A protein surface that mixes oily side chains with charged ones poses a chemical problem. Covering the oily parts is favorable, but covering a charge strips away water that something must replace. A helical face of the IraD/Gp25-like domain-containing protein from Persephonella hydrogeniphila presents this problem to a nanobody.

The target sequence is: MMLKTEFQNLLEDINQSIDVILFTRKGEKIFEPEFGCGIWELLDRGIEQVPVLIASVYDALNKWEKRIRVDKVKINSFEPNTGQVSIEIYYTMRNNNERGIYRGNLS

The starting nanobody is: QVQLVETGGGLVQPGGSLRLSCTASGFTVGDRAMTWYRQAPGKQRELVAVIFSGSDIANYTDSVRGRFTISRDNTKNMVYLQMNSLKPEDTAVYYCNVLYSSSWGQGTQVTVSS

Structure prediction before any mutation:
Amino acid sequence: MMLKTEFQNLLEDINQSIDVILFTRKGEKIFEPEFGCGIWELLDRGIEQVPVLIASVYDALNKWEKRIRVDKVKINSFEPNTGQVSIEIYYTMRNNNERGIYRGNLS
Amino acid sequence: QVQLVETGGGLVQPGGSLRLSCTASGFTVGDRAMTWYRQAPGKQRELVAVIFSGSDIANYTDSVRGRFTISRDNTKNMVYLQMNSLKPEDTAVYYCNVLYSSSWGQGTQVTVSS
């Protein structure tokens, strides 16, 4: 059984990692240009279909955050004029089967 | 060198089924997120389904969810769209593509009519 502090630290670390992955445009990291999320290219090209945006998030997380299994990606809202995307990600930590939730706003 | 060829379209009655196939060359379908789009006469091309790279996890537009299934066979380098419970509003040219690509093939015509 994990102490409350250890669980909070792991949860925060994973959610911070998810945040970094989603907010990094591919090509932004010079020595690791594939790192990040493809959602930014979709928004740049005006691709606004929610299932495609969801797919880009699944693709990024499955590739770059190996400590979790992504159970669901939910788009709570999408503002086409600004490109803002409100997102929830439900996941399970692979090493202990504990569940977590990431909530963020991409813009 | 990248080519995608759609086949399997045809004429079918409402409630019927069709399976579309997409044969890929020049790349490995398992390494890319793959999509099906469709375009009805006089309408814009719209997403139907997407399957993620490296997995069989998929997503769909709401109008086909529960009726259509996207899948792939990495050994044959093919992507499929199983279409069940077809409706007249599913009538369109269907296109297979790589996510993020704006280059389209000829597609395959699906017509749902009594």

Every structure here is a model, and every verdict comes from a computed assessment of the interface, with no affinity measured. Numbering runs sequentially along each chain, without an antibody numbering scheme. All mutations are in the binder. Each trial modifies the incumbent, the best design so far, and is compared with it; only mutations that improve on it carry forward.

Trial 1. What does p.Leu99Asn, in the binder's CDR3 loop, do?

Prediction: Binding is greatly reduced. Leu99 only grazes target Val52, yet with asparagine the model finds no reliable pose. So light a contact hardly explains the loss; leucine may also support the loop's shape.

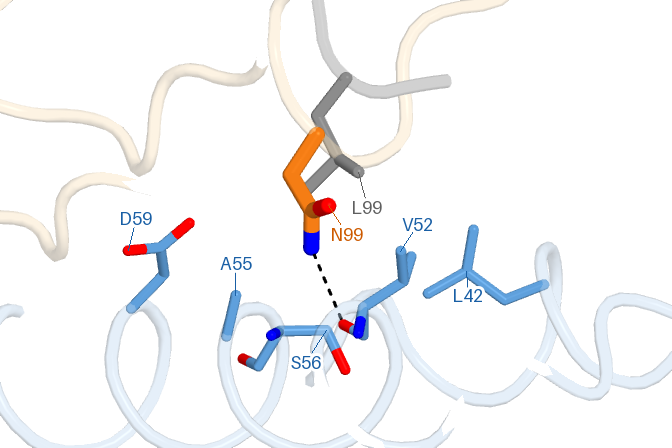
A close-up of p.Leu99Asn shows the old side chain in gray, the new in orange, and target residues including Val52, Ala55 and Asp59 in blue. Only one of the repeated predictions is pictured each time, with dashes for its possible hydrogen bonds; a bond that most other predictions lack is treated as absent in the text.

Trial 2. How does p.Tyr100Leu, also in CDR3, fare?

Prediction: Binding is reduced. Tyr100 rests against target Gly38 and Leu42 and makes a backbone hydrogen bond with target Arg45. The leucine variant cannot be placed with confidence, suggesting that a branched hydrocarbon is a poor substitute for a flat ring here.

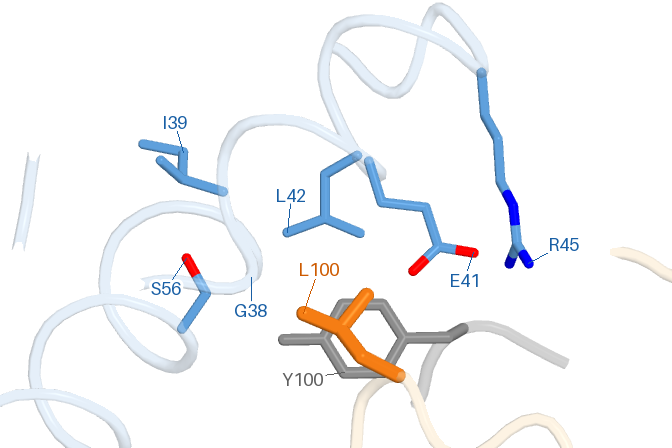
The p.Tyr100Leu mutation is shown with target Gly38, Leu42 and Arg45.

Trial 3. What about p.Tyr100Phe?

Prediction: Binding is essentially unchanged. Phe100 lies against target Glu41, Leu42, Arg45 and Ile47, without tyrosine's Gly38 contact or backbone hydrogen bond. Taken with the leucine result, this suggests that the ring matters more than its hydroxyl. The incumbent keeps Tyr100.

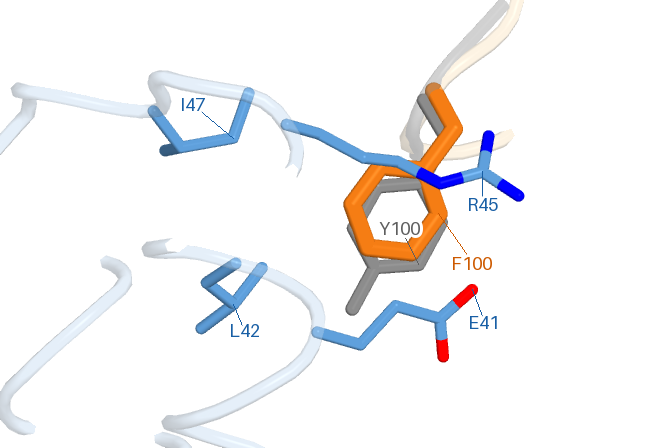
For p.Tyr100Phe, the old binder is laid onto the new pose beside target Glu41, Leu42, Arg45 and Ile47.

Trial 4. What follows from p.Ser53Asp in CDR2?

Prediction: Binding is improved, making this the incumbent. Ser53 hydrogen-bonds to target Asp59. Aspartate instead forms a salt bridge with target Lys63 and a backbone hydrogen bond with target Asn62, though its charge sits near that of Asp59. Binder Phe52 and Leu99 also settle against Asp59, and binder Arg45 gains a backbone hydrogen bond with target Gln49. These gains apparently outweigh the repulsion.

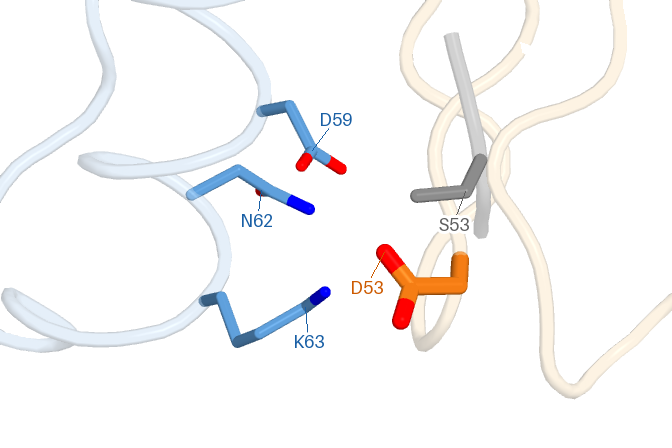
The p.Ser53Asp mutation appears with target Asp59, Asn62 and Lys63.

Trial 5. What happens with p.Ala33Asn in CDR1 plus p.Ile57Tyr in CDR2?

Prediction: Binding is sharply reduced. In the incumbent, Ala33 brushes target Asp59 and Ile57 brushes target Asn62; the variant has no dependable pose. Both replacements are larger, so crowding is plausible, but their effects cannot be separated.

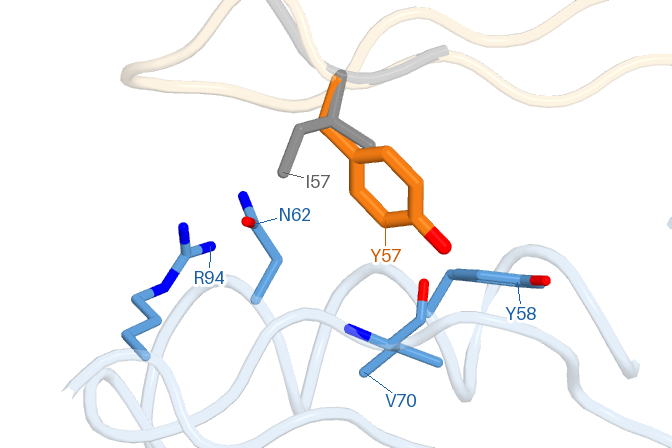
The variant carrying p.Ile57Tyr is laid onto the earlier pose near target Tyr58, Asn62 and Val70.

Trial 6. How do p.Ser55Arg in CDR2 and p.Leu99His in CDR3 fare together?

Prediction: The pair greatly reduces binding. Ser55 has only a glancing contact with target Asn62, while Leu99 lies against target Ala55 and Asp59. After mutation, no convincing arrangement emerges. A more polar residue at 99 may again be unwelcome, although the arginine could also be responsible.

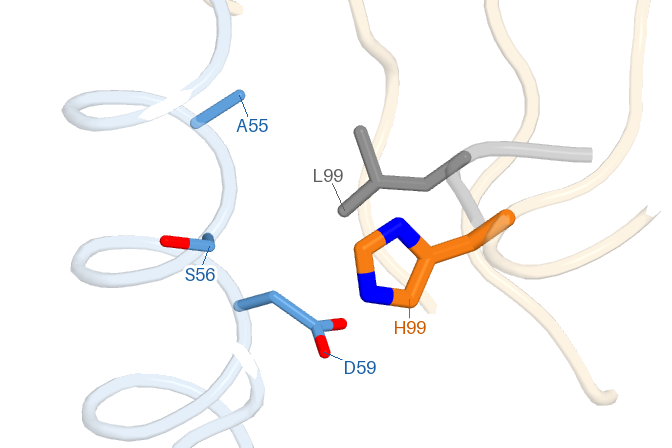
With the variant placed on the earlier pose, p.Leu99His is seen beside target Ala55, Ser56 and Asp59.

Trial 7. What is the effect of p.Ala33Ser in CDR1?

Prediction: Binding is greatly improved, and the variant becomes the incumbent. Where alanine merely skims target Asp59, serine hydrogen-bonds to it. The close approach between binder Asp53 and that same negative charge also disappears. A hydroxyl seems to give the carboxylate a partner at very little cost in space.

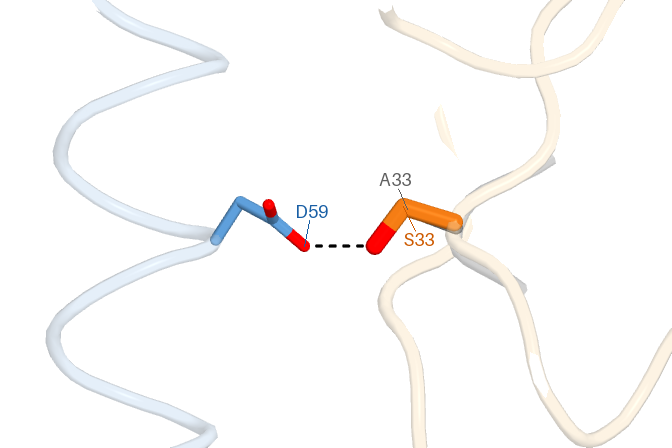
The p.Ala33Ser mutation is drawn with target Asp59.

Trial 8. Where does p.Phe52Lys, in CDR2, lead?

Prediction: It leaves binding much reduced. Phe52 leans on target Tyr58 and Asp59, whereas the lysine variant has no trustworthy pose. A positive charge might seem suited to Asp59, but exchanging a nonpolar surface for a flexible, charged chain probably costs more than any attraction repays.

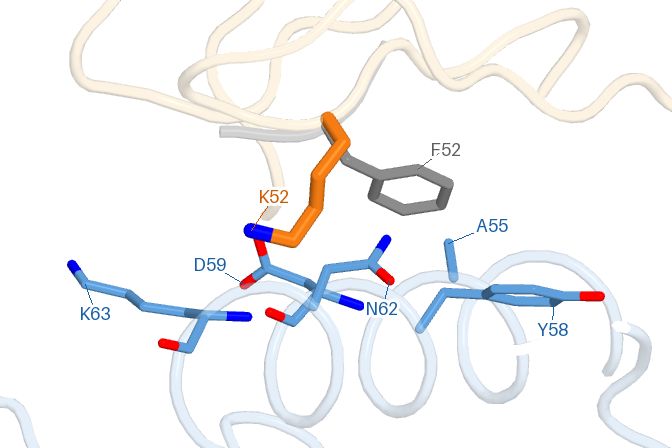
The p.Phe52Lys variant is laid onto the earlier pose with target Ala55, Tyr58 and Asp59.

Trial 9. What do p.Val50Lys in CDR2 and p.Ser102Ala in CDR3 do jointly?

Prediction: Binding is heavily reduced. Val50 lightly touches target Ala55, and Ser102 lightly touches target Arg45. The variant yields no reliable complex. Bringing a charge toward the nonpolar Ala55 could be costly, but this trial isolates neither mutation.

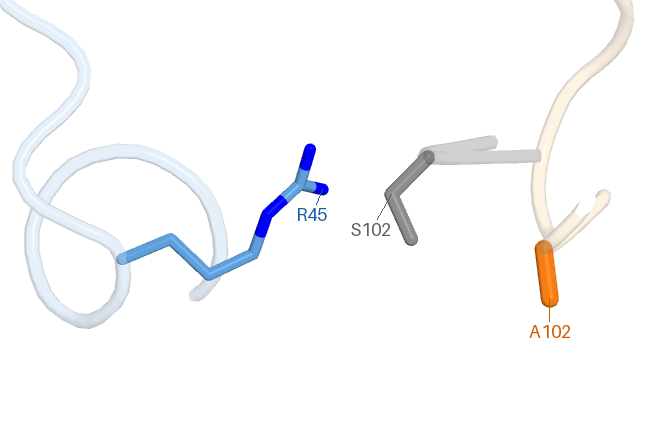
The p.Ser102Ala mutation is shown by target Arg45, with the variant set on the earlier pose.

Trial 10. How does p.Phe52Leu compare with the incumbent?

Prediction: Binding is about unchanged, so Phe52 stays. Leucine contacts target Ala55 and Asp59 in place of Tyr58 and Asp59, and the pose shifts. Binder Ser33 loses its hydrogen bond to Asp59 while binder Ser55 gains one, and binder Val50 meets target Val52 as binder Tyr37 leaves it. A sizeable nonpolar side chain appears tolerable, with gains offsetting losses.

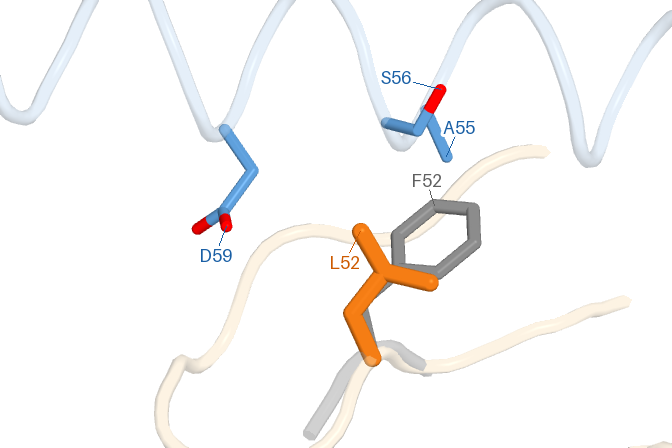
For p.Phe52Leu, the old binder is superposed on the new pose near target Ala55, Ser56 and Asp59.

Trial 11. What comes of p.Ser33Glu?

Prediction: Binding is drastically reduced. Ser33 hydrogen-bonds to target Asp59, and with glutamate the model cannot settle on a pose. The likely trouble is a longer side chain that brings a negative charge toward another carboxylate.

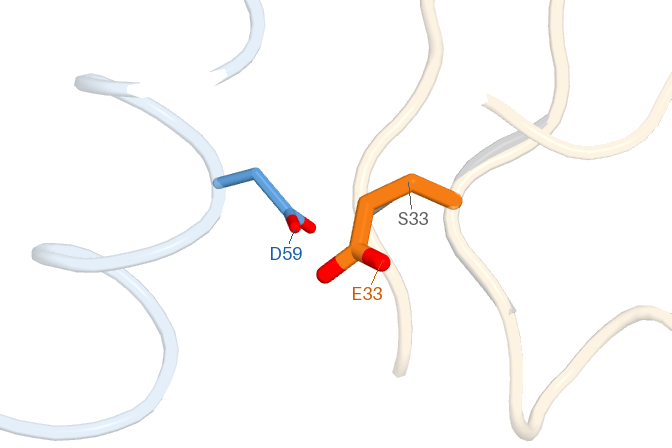
The p.Ser33Glu variant is placed on the earlier pose next to target Asp59.

Trial 12. What results from combining p.Phe52Tyr and p.Asp53Ser in CDR2?

Prediction: Together they improve binding and give a new incumbent. In a shifted pose, Tyr52 lies against target Ile54, Ala55 and Tyr58 and hydrogen-bonds to the backbone of target Pro51, a bond that phenylalanine's side chain cannot make. Ser53 gives up the salt bridge to target Lys63 but hydrogen-bonds to the target's Asp59 side chain and to its backbone at Tyr58 and Asp59.

Binder Ser33 adds contact with Ala55 and a backbone hydrogen bond with Asp59, and binder Ile57 reaches target Asp71, while binder Arg45 loses its bond to target Gln49. Neither mutation can take sole credit. Since serine fares worse than aspartate in trial 4, the preference at 53 may depend on its neighbors.

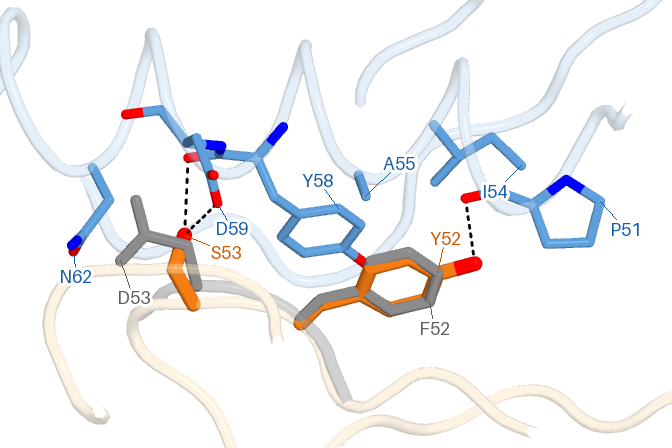
The p.Phe52Tyr and p.Asp53Ser mutations appear with target Pro51, Ile54, Ala55, Tyr58 and Asp59, the old binder laid onto the new pose.

Trial 13. How does the design respond to p.Gly30Asn in CDR1 with p.Tyr52Arg?

Prediction: Binding is greatly reduced. Gly30 grazes target Asn62, while Asn30 finds no lasting partner. Arg52 touches and hydrogen-bonds to target Tyr58 but lacks tyrosine's contacts with target Pro51, Ile54 and Ala55. That loss is a plausible cause, though replacing glycine may also strain CDR1.

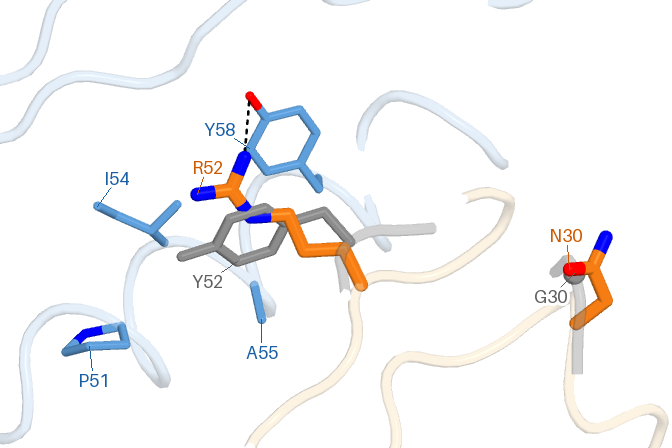
The p.Tyr52Arg and p.Gly30Asn mutations are shown with target Pro51, Ile54, Ala55 and Tyr58.

Trial 14. What do p.Val50Tyr and p.Ser53Arg, both in CDR2, bring?

Prediction: They bring steeply reduced binding. Val50 sits lightly against target Pro51 and Ala55, and Ser53 is hydrogen-bonded to target Tyr58 and Asp59. The variant has no credible pose. Either larger residue might hold the loop away from the helix, despite arginine's attraction to aspartate.

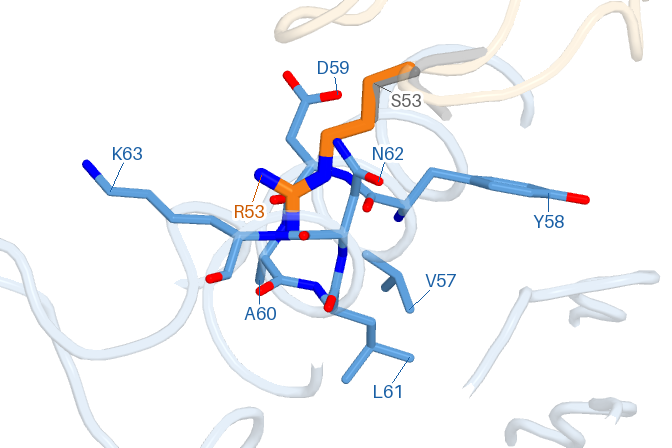
The variant carrying p.Ser53Arg is overlaid on the earlier pose near target Tyr58, Asp59, Asn62 and Lys63.

Trial 15. What is the outcome of p.Tyr52Val with p.Ser53Ile?

Prediction: Binding is much reduced. Val52 still meets target Ala55 and Tyr58, and Ile53 meets target Asp59 and Asn62, but the hydrogen bonds from both positions vanish. Binder Ser33 also loses its backbone bond with Asp59. Nonpolar contact seems insufficient to replace this network, although each mutation's share is unknown.

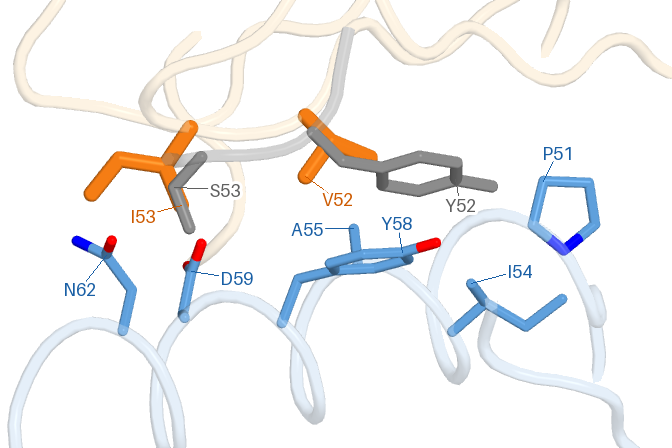
The p.Tyr52Val and p.Ser53Ile mutations are drawn with target Pro51, Ala55, Tyr58, Asp59 and Asn62.

Trial 16. What does p.Tyr52Ala do alone?

Prediction: This single mutation greatly reduces binding. Of tyrosine's partners, alanine keeps only target Tyr58. Binder Ser33 loses contact with target Ala55, and binder Ser53 loses its bond to the Tyr58 backbone. New contacts elsewhere, such as binder Leu47 with target Gln49, do not compensate. Tyr52 therefore seems to help position its neighbors as well as grip the helix.

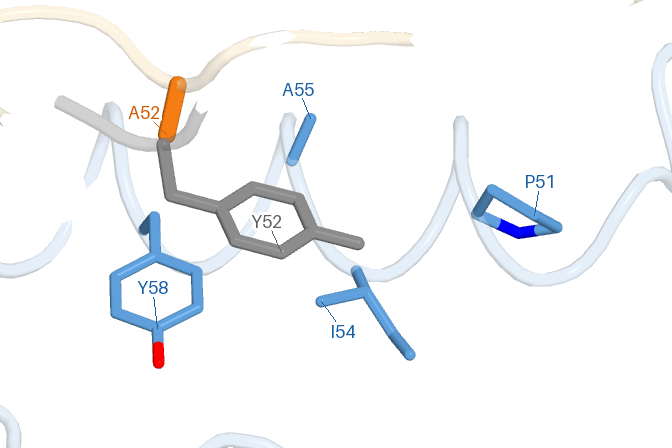
The p.Tyr52Ala mutation appears beside target Pro51, Ile54, Ala55 and Tyr58.

Trial 17. How does p.Tyr52Trp fare?

Prediction: Binding is reduced, though less severely than with alanine. Tryptophan preserves the hydrogen bond to the target's Pro51 backbone, lies against target Ile54, Ala55 and Tyr58, and adds packing on Pro51. Binder Ile57, however, loses target Asp71. The contacts do not fully explain the decline; the bigger ring may fit less comfortably.

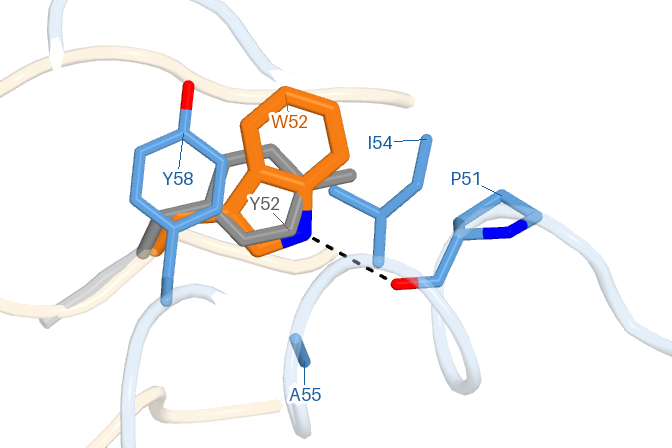
The p.Tyr52Trp mutation is seen with target Pro51, Ile54, Ala55 and Tyr58.

Trial 18. What happens with p.Ser33Asn?

Prediction: Binding is severely reduced. Ser33 nestles against target Ala55 and hydrogen-bonds to its backbone and to target Asp59. Asparagine can also donate hydrogen bonds, yet it gives no dependable pose. Since alanine is tolerated and glutamate is not, limited room is the likely explanation. This mutation alone might also account for trial 5.

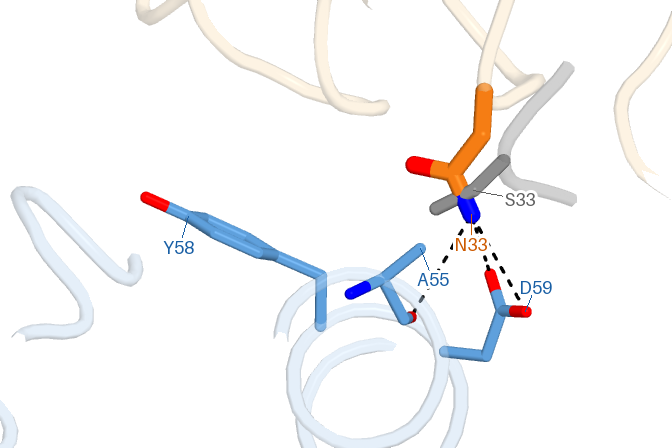
The p.Ser33Asn variant is laid onto the earlier pose with target Ala55, Tyr58 and Asp59.

The best design overall comes from trial 12, with a confidently modelled interface and predicted binding greatly improved over the start. It carries p.Ala33Ser and p.Phe52Tyr, position 53 having returned to serine.

Its sequence is: QVQLVETGGGLVQPGGSLRLSCTASGFTVGDRSMTWYRQAPGKQRELVAVIYSGSDIANYTDSVRGRFTISRDNTKNMVYLQMNSLKPEDTAVYYCNVLYSSSWGQGTQVTVSS

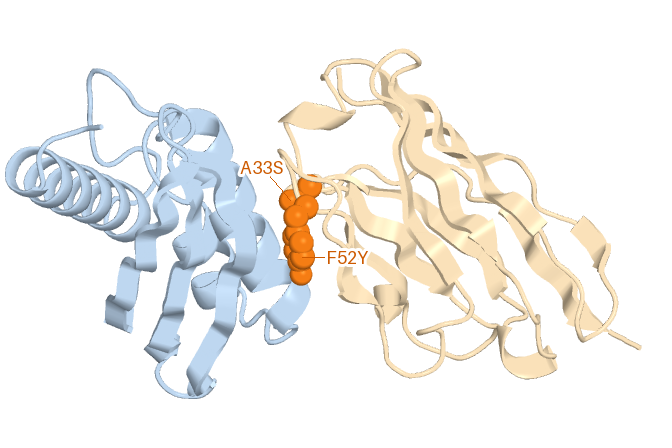
The whole final complex shows the target in pale blue, the binder in pale orange, and side chains that differ from the start as orange spheres.

The predictions favor a binder that covers the target helix from Pro51 to Asp59 while supplying well-placed hydroxyls. At binder position 33 they favor serine, small enough to sit against target Ala55 while bonding to target Asp59. At 52 they favor tyrosine, whose ring covers target Ile54, Ala55 and Tyr58 and whose hydroxyl can reach the Pro51 backbone. Alongside that tyrosine, Ser53 gives Asp59 another partner, although aspartate does better in the starting design.

Around this core, the models favor keeping binder Leu99 against target Ala55 and Ser56, and an aromatic ring at binder position 100 against target Leu42. Binder Leu47 and Asn59 both meet target Pro51, but neither is tested by mutation.

The predictions argue against asparagine or glutamate at binder position 33, against lysine, alanine or, less strongly, tryptophan at 52, against asparagine at 99, and against leucine at 100. Bulky replacements at 50 and 53 also look unfavorable, though they are tried only alongside other mutations.